User: The target is a winged helix-turn-helix domain-containing protein from Methanolobus: MDISIAILKIAMHGAKKTHIVYKANLNSTIADKYISTLEDKKLIERKENIFMTTDKGRMYEETASELMAH

The starting nanobody is: QVQLQESGGGLVQAGGSLRLSCAASGRTFSLRPMGWFRQAPGKEREFVTAISRSGGATNYADSVKGRFTISRDNAKNTAYLQMNSLKPEDTAVYYCAGIARPFLDGSFYYAYWGQGTQVTVSS

The predicted pose of the binder on its target:
């Protein structure tokens, strides 16, 4: 499982919460929990209603995805 | 085992530039994300920058954004740190390091370290 990785991928170029919920096949409560954790770790940032994966988040997503592929 | 060796350090006047290299010997450089850390006398080692395995993603400490650029050449098993607009507070021993895995808290485990290269920035 990698809900965090999925959210980071979806938000690479910006995404509203509803888009994250839909694309990651989550419910609103679960999405809020994961998004909040990602914000606390500075892997995703919020501007108004748009979530955007940060540079740190891109590095984390790529590294985790590469290690899982092996 | 992977062994890392930094080079390119030296003495430079404030406002100047240096380019550090981190050469890897061993089979797995191209499979690892890489980072740079620095440690000034009497201070704890601090994160400077990191680059993904592919070079497509980078992360910089706020104190160096806009002045430092990390890059890599996987064919040469080498990572680089271009340091521009250097300040006396950049004076430190600079270490390159290889990432073994990410942690769930968003940080990385750096399993491989070089011996360091001294950078001294005079006013």
């Amino acid at each position: 499982m990698d809900i965090s990785i999925a959210i980071l991928k979806i938000a690479m170029h910006g995404a509203k919460k509803t888009h994250i919920v839909y694309k990651a096949n989550l419910n609103s409560t679960i999405a809020d929990k994961y998004i909040s954790t990602l914000e606390d770790k500075k892997l995703i940032e919020r501007k108004e209603n748009i979530f955007m994966t940060t540079d740190k988040g891109r590095m984390y997503e790529e590294t985790a995805s590469e290690l899982m592929a092996h | 085992q992977v062994q890392l060796q930094e080079s390119g350090g030296g003495l430079v006047q404030a406002g100047g530039s240096l380019r550090l290299s981190c050469a890897a010997s061993g089979r797995t450089f191209s499979l690892r994300p890489m980072g740079w850390f620095r440690q000034a006398p009497g201070k704890e080692r601090e994160f400077v920058t990191a680059i993904s395995r592919s070079g497509g993603a980078t992360n910089y400490a706020d104190s160096v954004k806009g002045r430092f650029t990390i890059s890599r050449d996987n064919a040469k098993n080498t990572a680089y740190l271009q340091m521009n607009s250097l300040k006396p507070e950049d004076t430190a021993v600079y270490y390159c390091a290889g990432i073994a895995r990410p942690f769930l808290d968003g940080s990385f485990y750096y399993a491989y370290w070089g011996q360091g290269t001294q950078v001294t920035v005079s006013s």

Expert: Every structure and outcome here is a computed prediction, not a measurement.

User: Numbering each chain sequentially, what does A to Q at binder position 57 do?

Expert: It is predicted to impair binding. In CDR2, A57 rests against the target's R58 and M59, whereas the mutant has no reliable pose. Glutamine may be too large for that space.

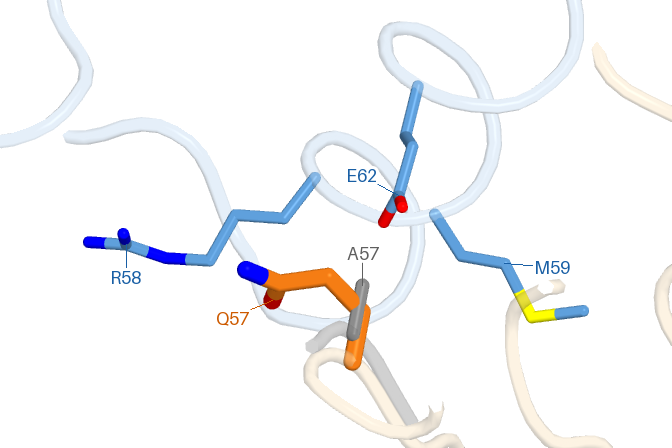
A to Q at position 57 near target R58, M59 and E62, with the old side chain gray, the new orange and target residues blue. Each close-up shows one of several predicted models, with close polar atoms joined by dashes; the discussion ignores those that don't recur across predictions.

User: And N to L at position 59?

Expert: This substitution is predicted to be beneficial, and the mutant becomes the parent. In CDR2, N59 touches the target's K56, while leucine also reaches D55 and M59. Its nonpolar side chain probably suits the methionine and the lysine's hydrocarbon stem. Elsewhere, target E62 trades its contacts with binder S52 for a hydrogen bond with the R53 backbone, and binder P102 loses target L67.

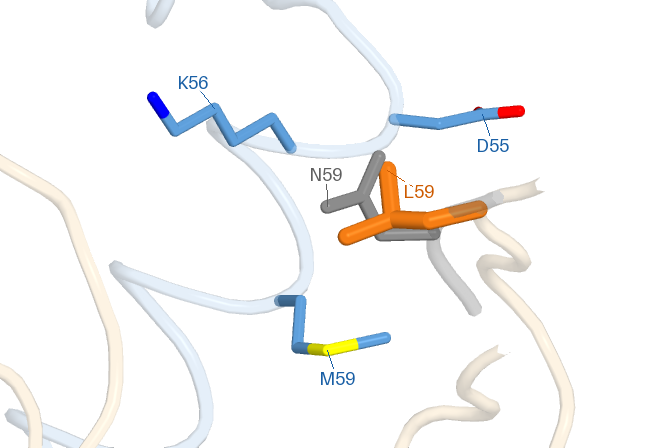
N to L at position 59, with target D55, K56 and M59.

User: What about D to W at position 105, in CDR3?

Expert: It is predicted to be deleterious. D105 only grazes the target's K41, yet with tryptophan the binder cannot be placed confidently. Added bulk or lost charge could be responsible.

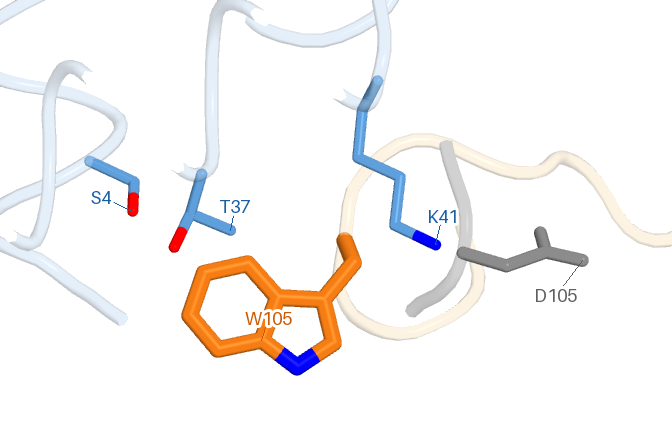
D to W at position 105, with target S4, T37 and K41.

User: And D to A at position 105?

Expert: Alanine is also predicted to impair binding, again leaving the pose uncertain. Since small and large replacements both suffer, the likelier cause is the missing negative charge near target K41.

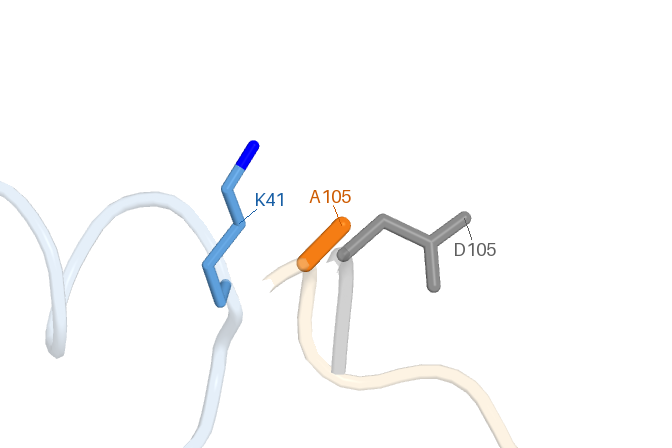
D to A at position 105, with target K41.

User: How does R to E at position 32 fare?

Expert: It is predicted to improve binding and is carried forward. Neither residue at this CDR1 position touches the target steadily, so direct contacts do not explain the gain. Nearby, binder P33 gains target L67, and binder S52 regains target E62. The backbone hydrogen bond of binder R53 moves from target E62 to E66, although its salt bridge with E66 disappears.

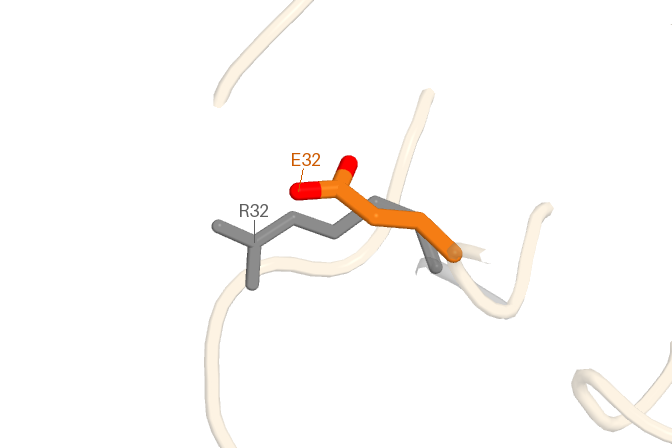
R to E at position 32, with the old binder overlaid on the new pose.

User: What about R to N at position 53 with D to N at position 105?

Expert: The pair is predicted to be strongly deleterious. In the parent, R53 of CDR2 lies against and hydrogen-bonds to target E66, while D105 leans on target K41. The mutant has no dependable pose, and this result alone cannot apportion blame.

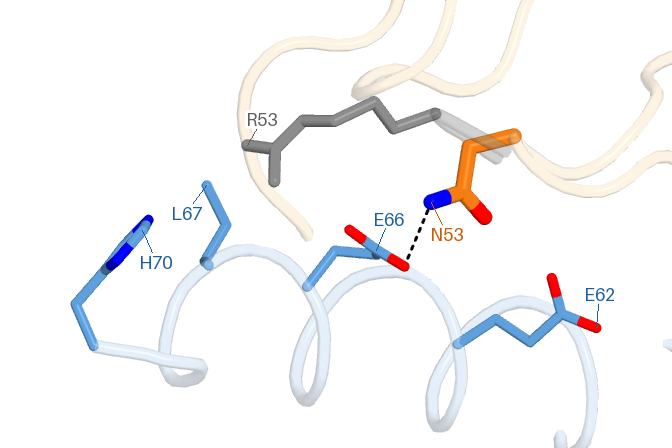
R to N at position 53, with target E62, E66, L67 and H70.

User: And D to N at position 105 alone?

Expert: It is predicted to impair binding severely, so it could account for the pair's result. Asparagine merely brushes target K41 and K56. Binder P33 loses target L67, and binder R53 and S54 lose hydrogen bonds to target E66. Asparagine has aspartate's shape without its charge, again suggesting that charge matters.

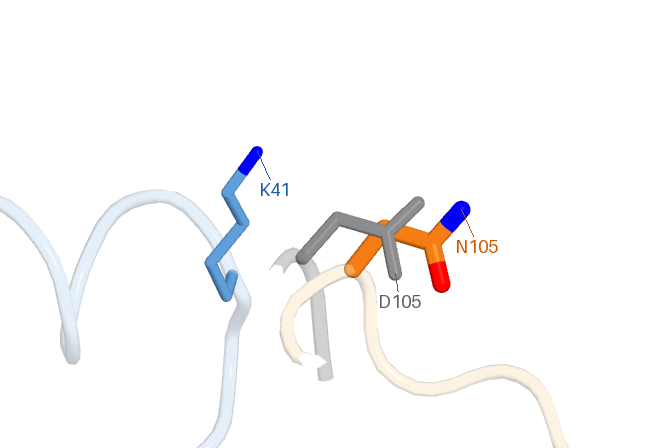
D to N at position 105, with target K41.

User: What does P to T at position 33 do?

Expert: The predicted effect is strongly deleterious. P33 in CDR1 sits against target T63 and L67, and threonine yields no trustworthy pose. Proline's ring may supply both nonpolar contact and loop rigidity.

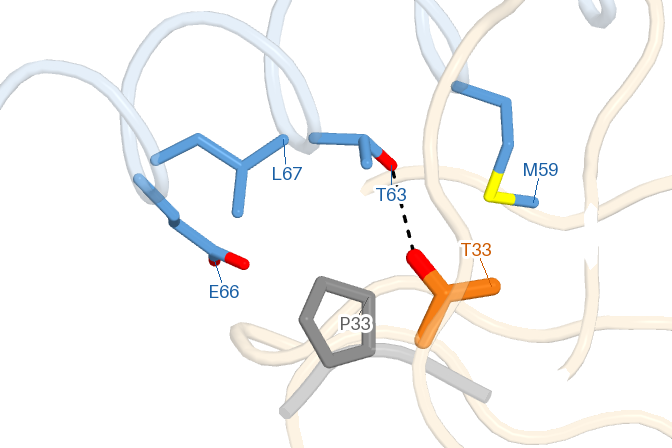
P to T at position 33, with target M59, T63, E66 and L67.

User: How about G to W at position 56 with A to D at position 57?

Expert: Together they are predicted to impair binding greatly. The parent's G56 backbone hydrogen-bonds to target R58, and A57 fits against target R58, M59 and E62. The mutant's placement is unresolved. Tryptophan could crowd the turn, or aspartate could repel E62, but their effects are not separated.

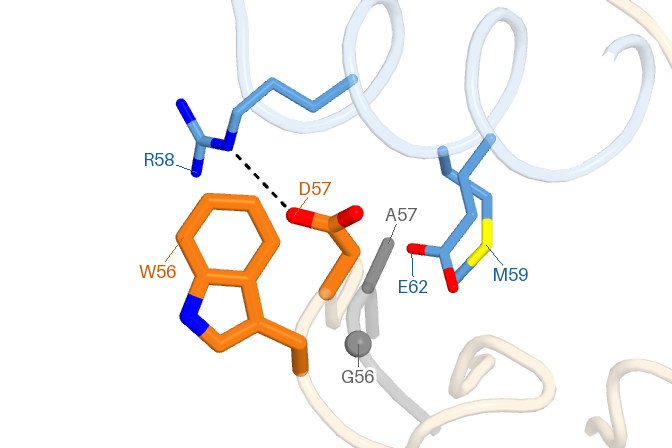
G to W at position 56 and A to D at position 57, with target R58, M59 and E62.

User: And R to I at position 53?

Expert: This one is predicted to be deleterious. Isoleucine still touches target E66 and hydrogen-bonds to it through its own backbone. It cannot replace the bond from arginine's side chain to the E66 backbone, which plausibly explains the decline.

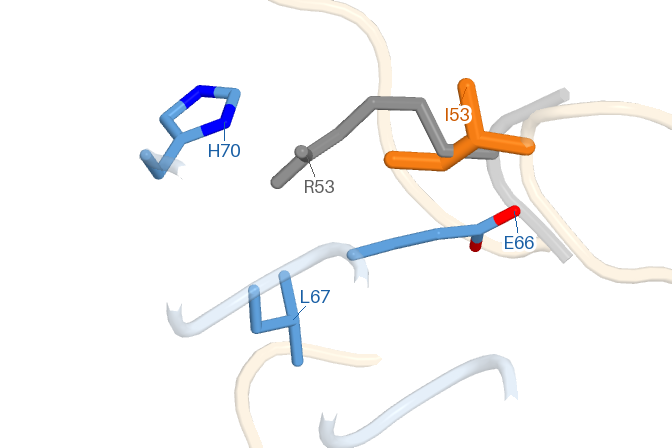
R to I at position 53, with target E66, L67 and H70.

User: What about G to P at position 106?

Expert: Proline is predicted to impair binding sharply. G106 in CDR3 only skims target L43, K56 and Y60, yet no convincing pose emerges for the mutant. Proline's restricted backbone may distort the loop.

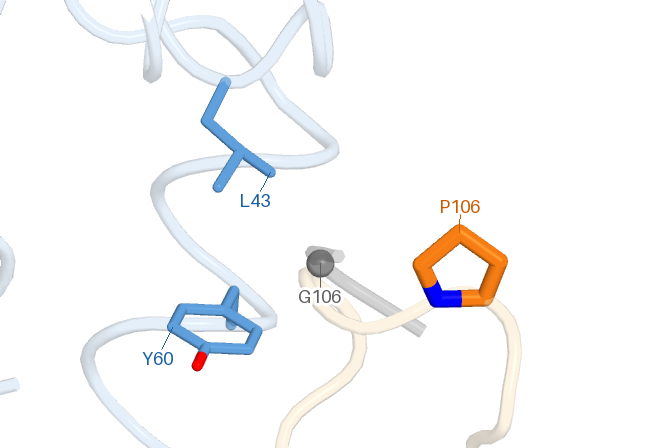
G to P at position 106, overlaid on the parent's pose, with target L43 and Y60.

User: And S to P at position 52 with S to G at position 54?

Expert: The combination is predicted to be beneficial and becomes the parent. These CDR2 serines hydrogen-bond to target E62, and S54 also to E66. Proline instead nestles against target M59 and E62, while glycine keeps the backbone bond to E66. Binder A50 gains target M59, binder P102 regains target L67, and the G56 backbone bonds to target E62, though binder A57 loses its packing against M59 and E62. The loop may fit the helix better, but neither substitution can be credited alone.

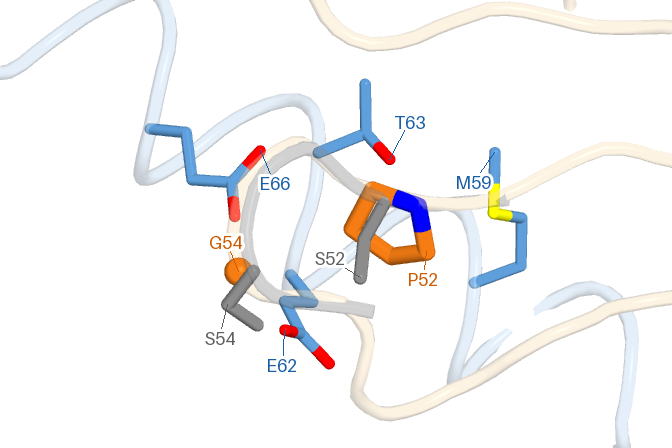
S to P at position 52 and S to G at position 54, with target M59, E62, T63 and E66.

User: What does G to S at position 55 do?

Expert: It is predicted to be highly deleterious. G55 hardly meets target E62, so contacts do not explain why the mutant lacks a credible pose. This CDR2 turn may need backbone angles that favor glycine.

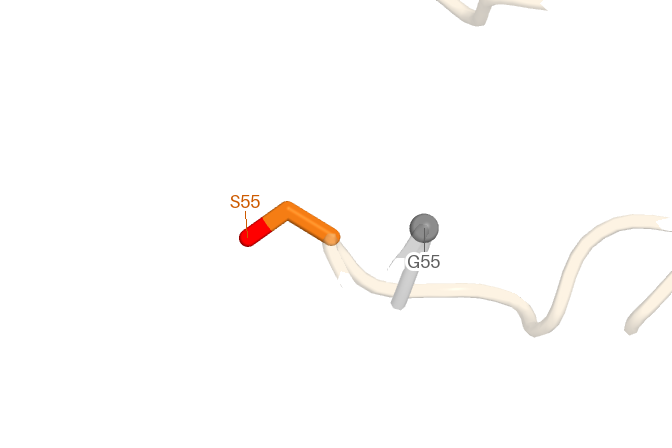
G to S at position 55.

User: And L to T at position 59?

Expert: Threonine is predicted to impair binding. It keeps target M59 but loses D55 and K56, probably because it is shorter than leucine and offers less nonpolar surface.

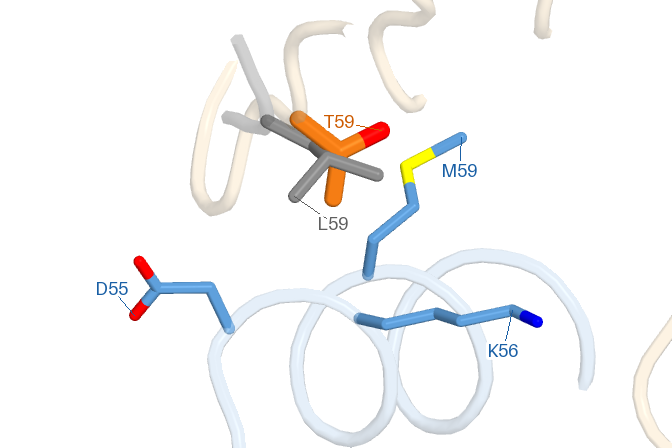
L to T at position 59, with target D55, K56 and M59.

User: How about G to D at position 55?

Expert: A large impairment of binding is predicted. As with serine, the pose becomes uncertain, consistent with a turn that needs glycine. Repulsion from target E62 could add to the cost.

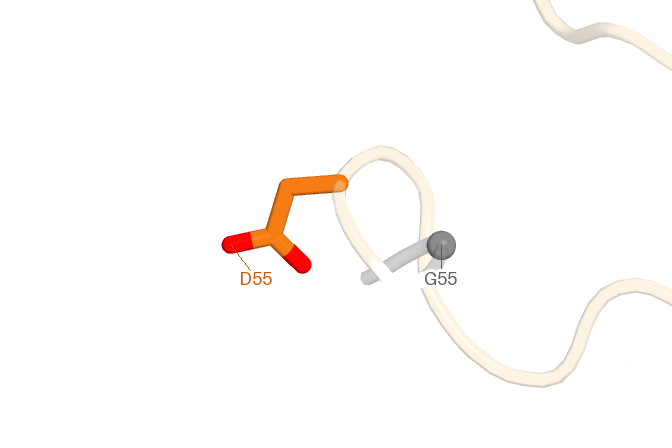
G to D at position 55.

User: And I to L at position 51 with I to F at position 99?

Expert: This mutant is predicted to be strongly deleterious. I51 in CDR2 scarcely reaches target M59, while I99 in CDR3 rests on target T63. With both replaced, no reliable pose remains. Phenylalanine may crowd the interface, or leucine may shift CDR2, and either could be responsible.

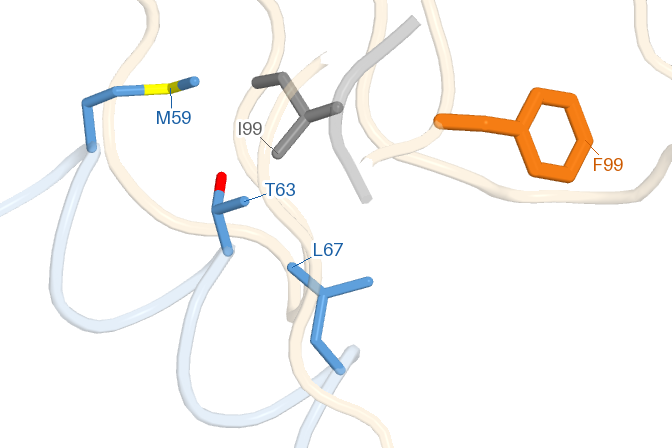
I to F at position 99, overlaid on the parent's pose, with target M59, T63 and L67.

User: Which design is best overall?

Expert: It carries R to E at position 32, S to P at position 52, S to G at position 54 and N to L at position 59. Together these are predicted to improve binding greatly over the start, with moderate confidence in the interface.

Its sequence is: QVQLQESGGGLVQAGGSLRLSCAASGRTFSLEPMGWFRQAPGKEREFVTAIPRGGGATLYADSVKGRFTISRDNAKNTAYLQMNSLKPEDTAVYYCAGIARPFLDGSFYYAYWGQGTQVTVSS

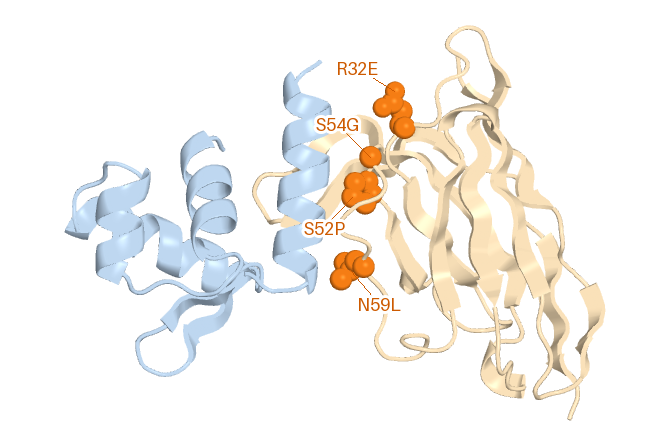
The final complex, with the target pale blue, the binder pale orange and substituted side chains as orange spheres.

User: What does this target want from a binder?

Expert: The predictions favor nonpolar side chains along the target's helix from D55 to L67. Binder A50, P52, L59 and F108 gather around target M59, while binder P33, I99, P102 and F108 cover target Y60, T63, A64 and L67. Backbone hydrogen bonds join CDR2 to target E62 and E66, and binder F103 to target Y60. Framework K65 forms a salt bridge with target D55.

In the binder, they favor leucine at 59, proline at 33, arginine at 53, aspartate at 105, glutamate at 32, and proline at 52 paired with glycine at 54. They argue against removing the charge at 105, replacing G55, putting proline at 106, enlarging the small residues around 57, or combining leucine at 51 with phenylalanine at 99.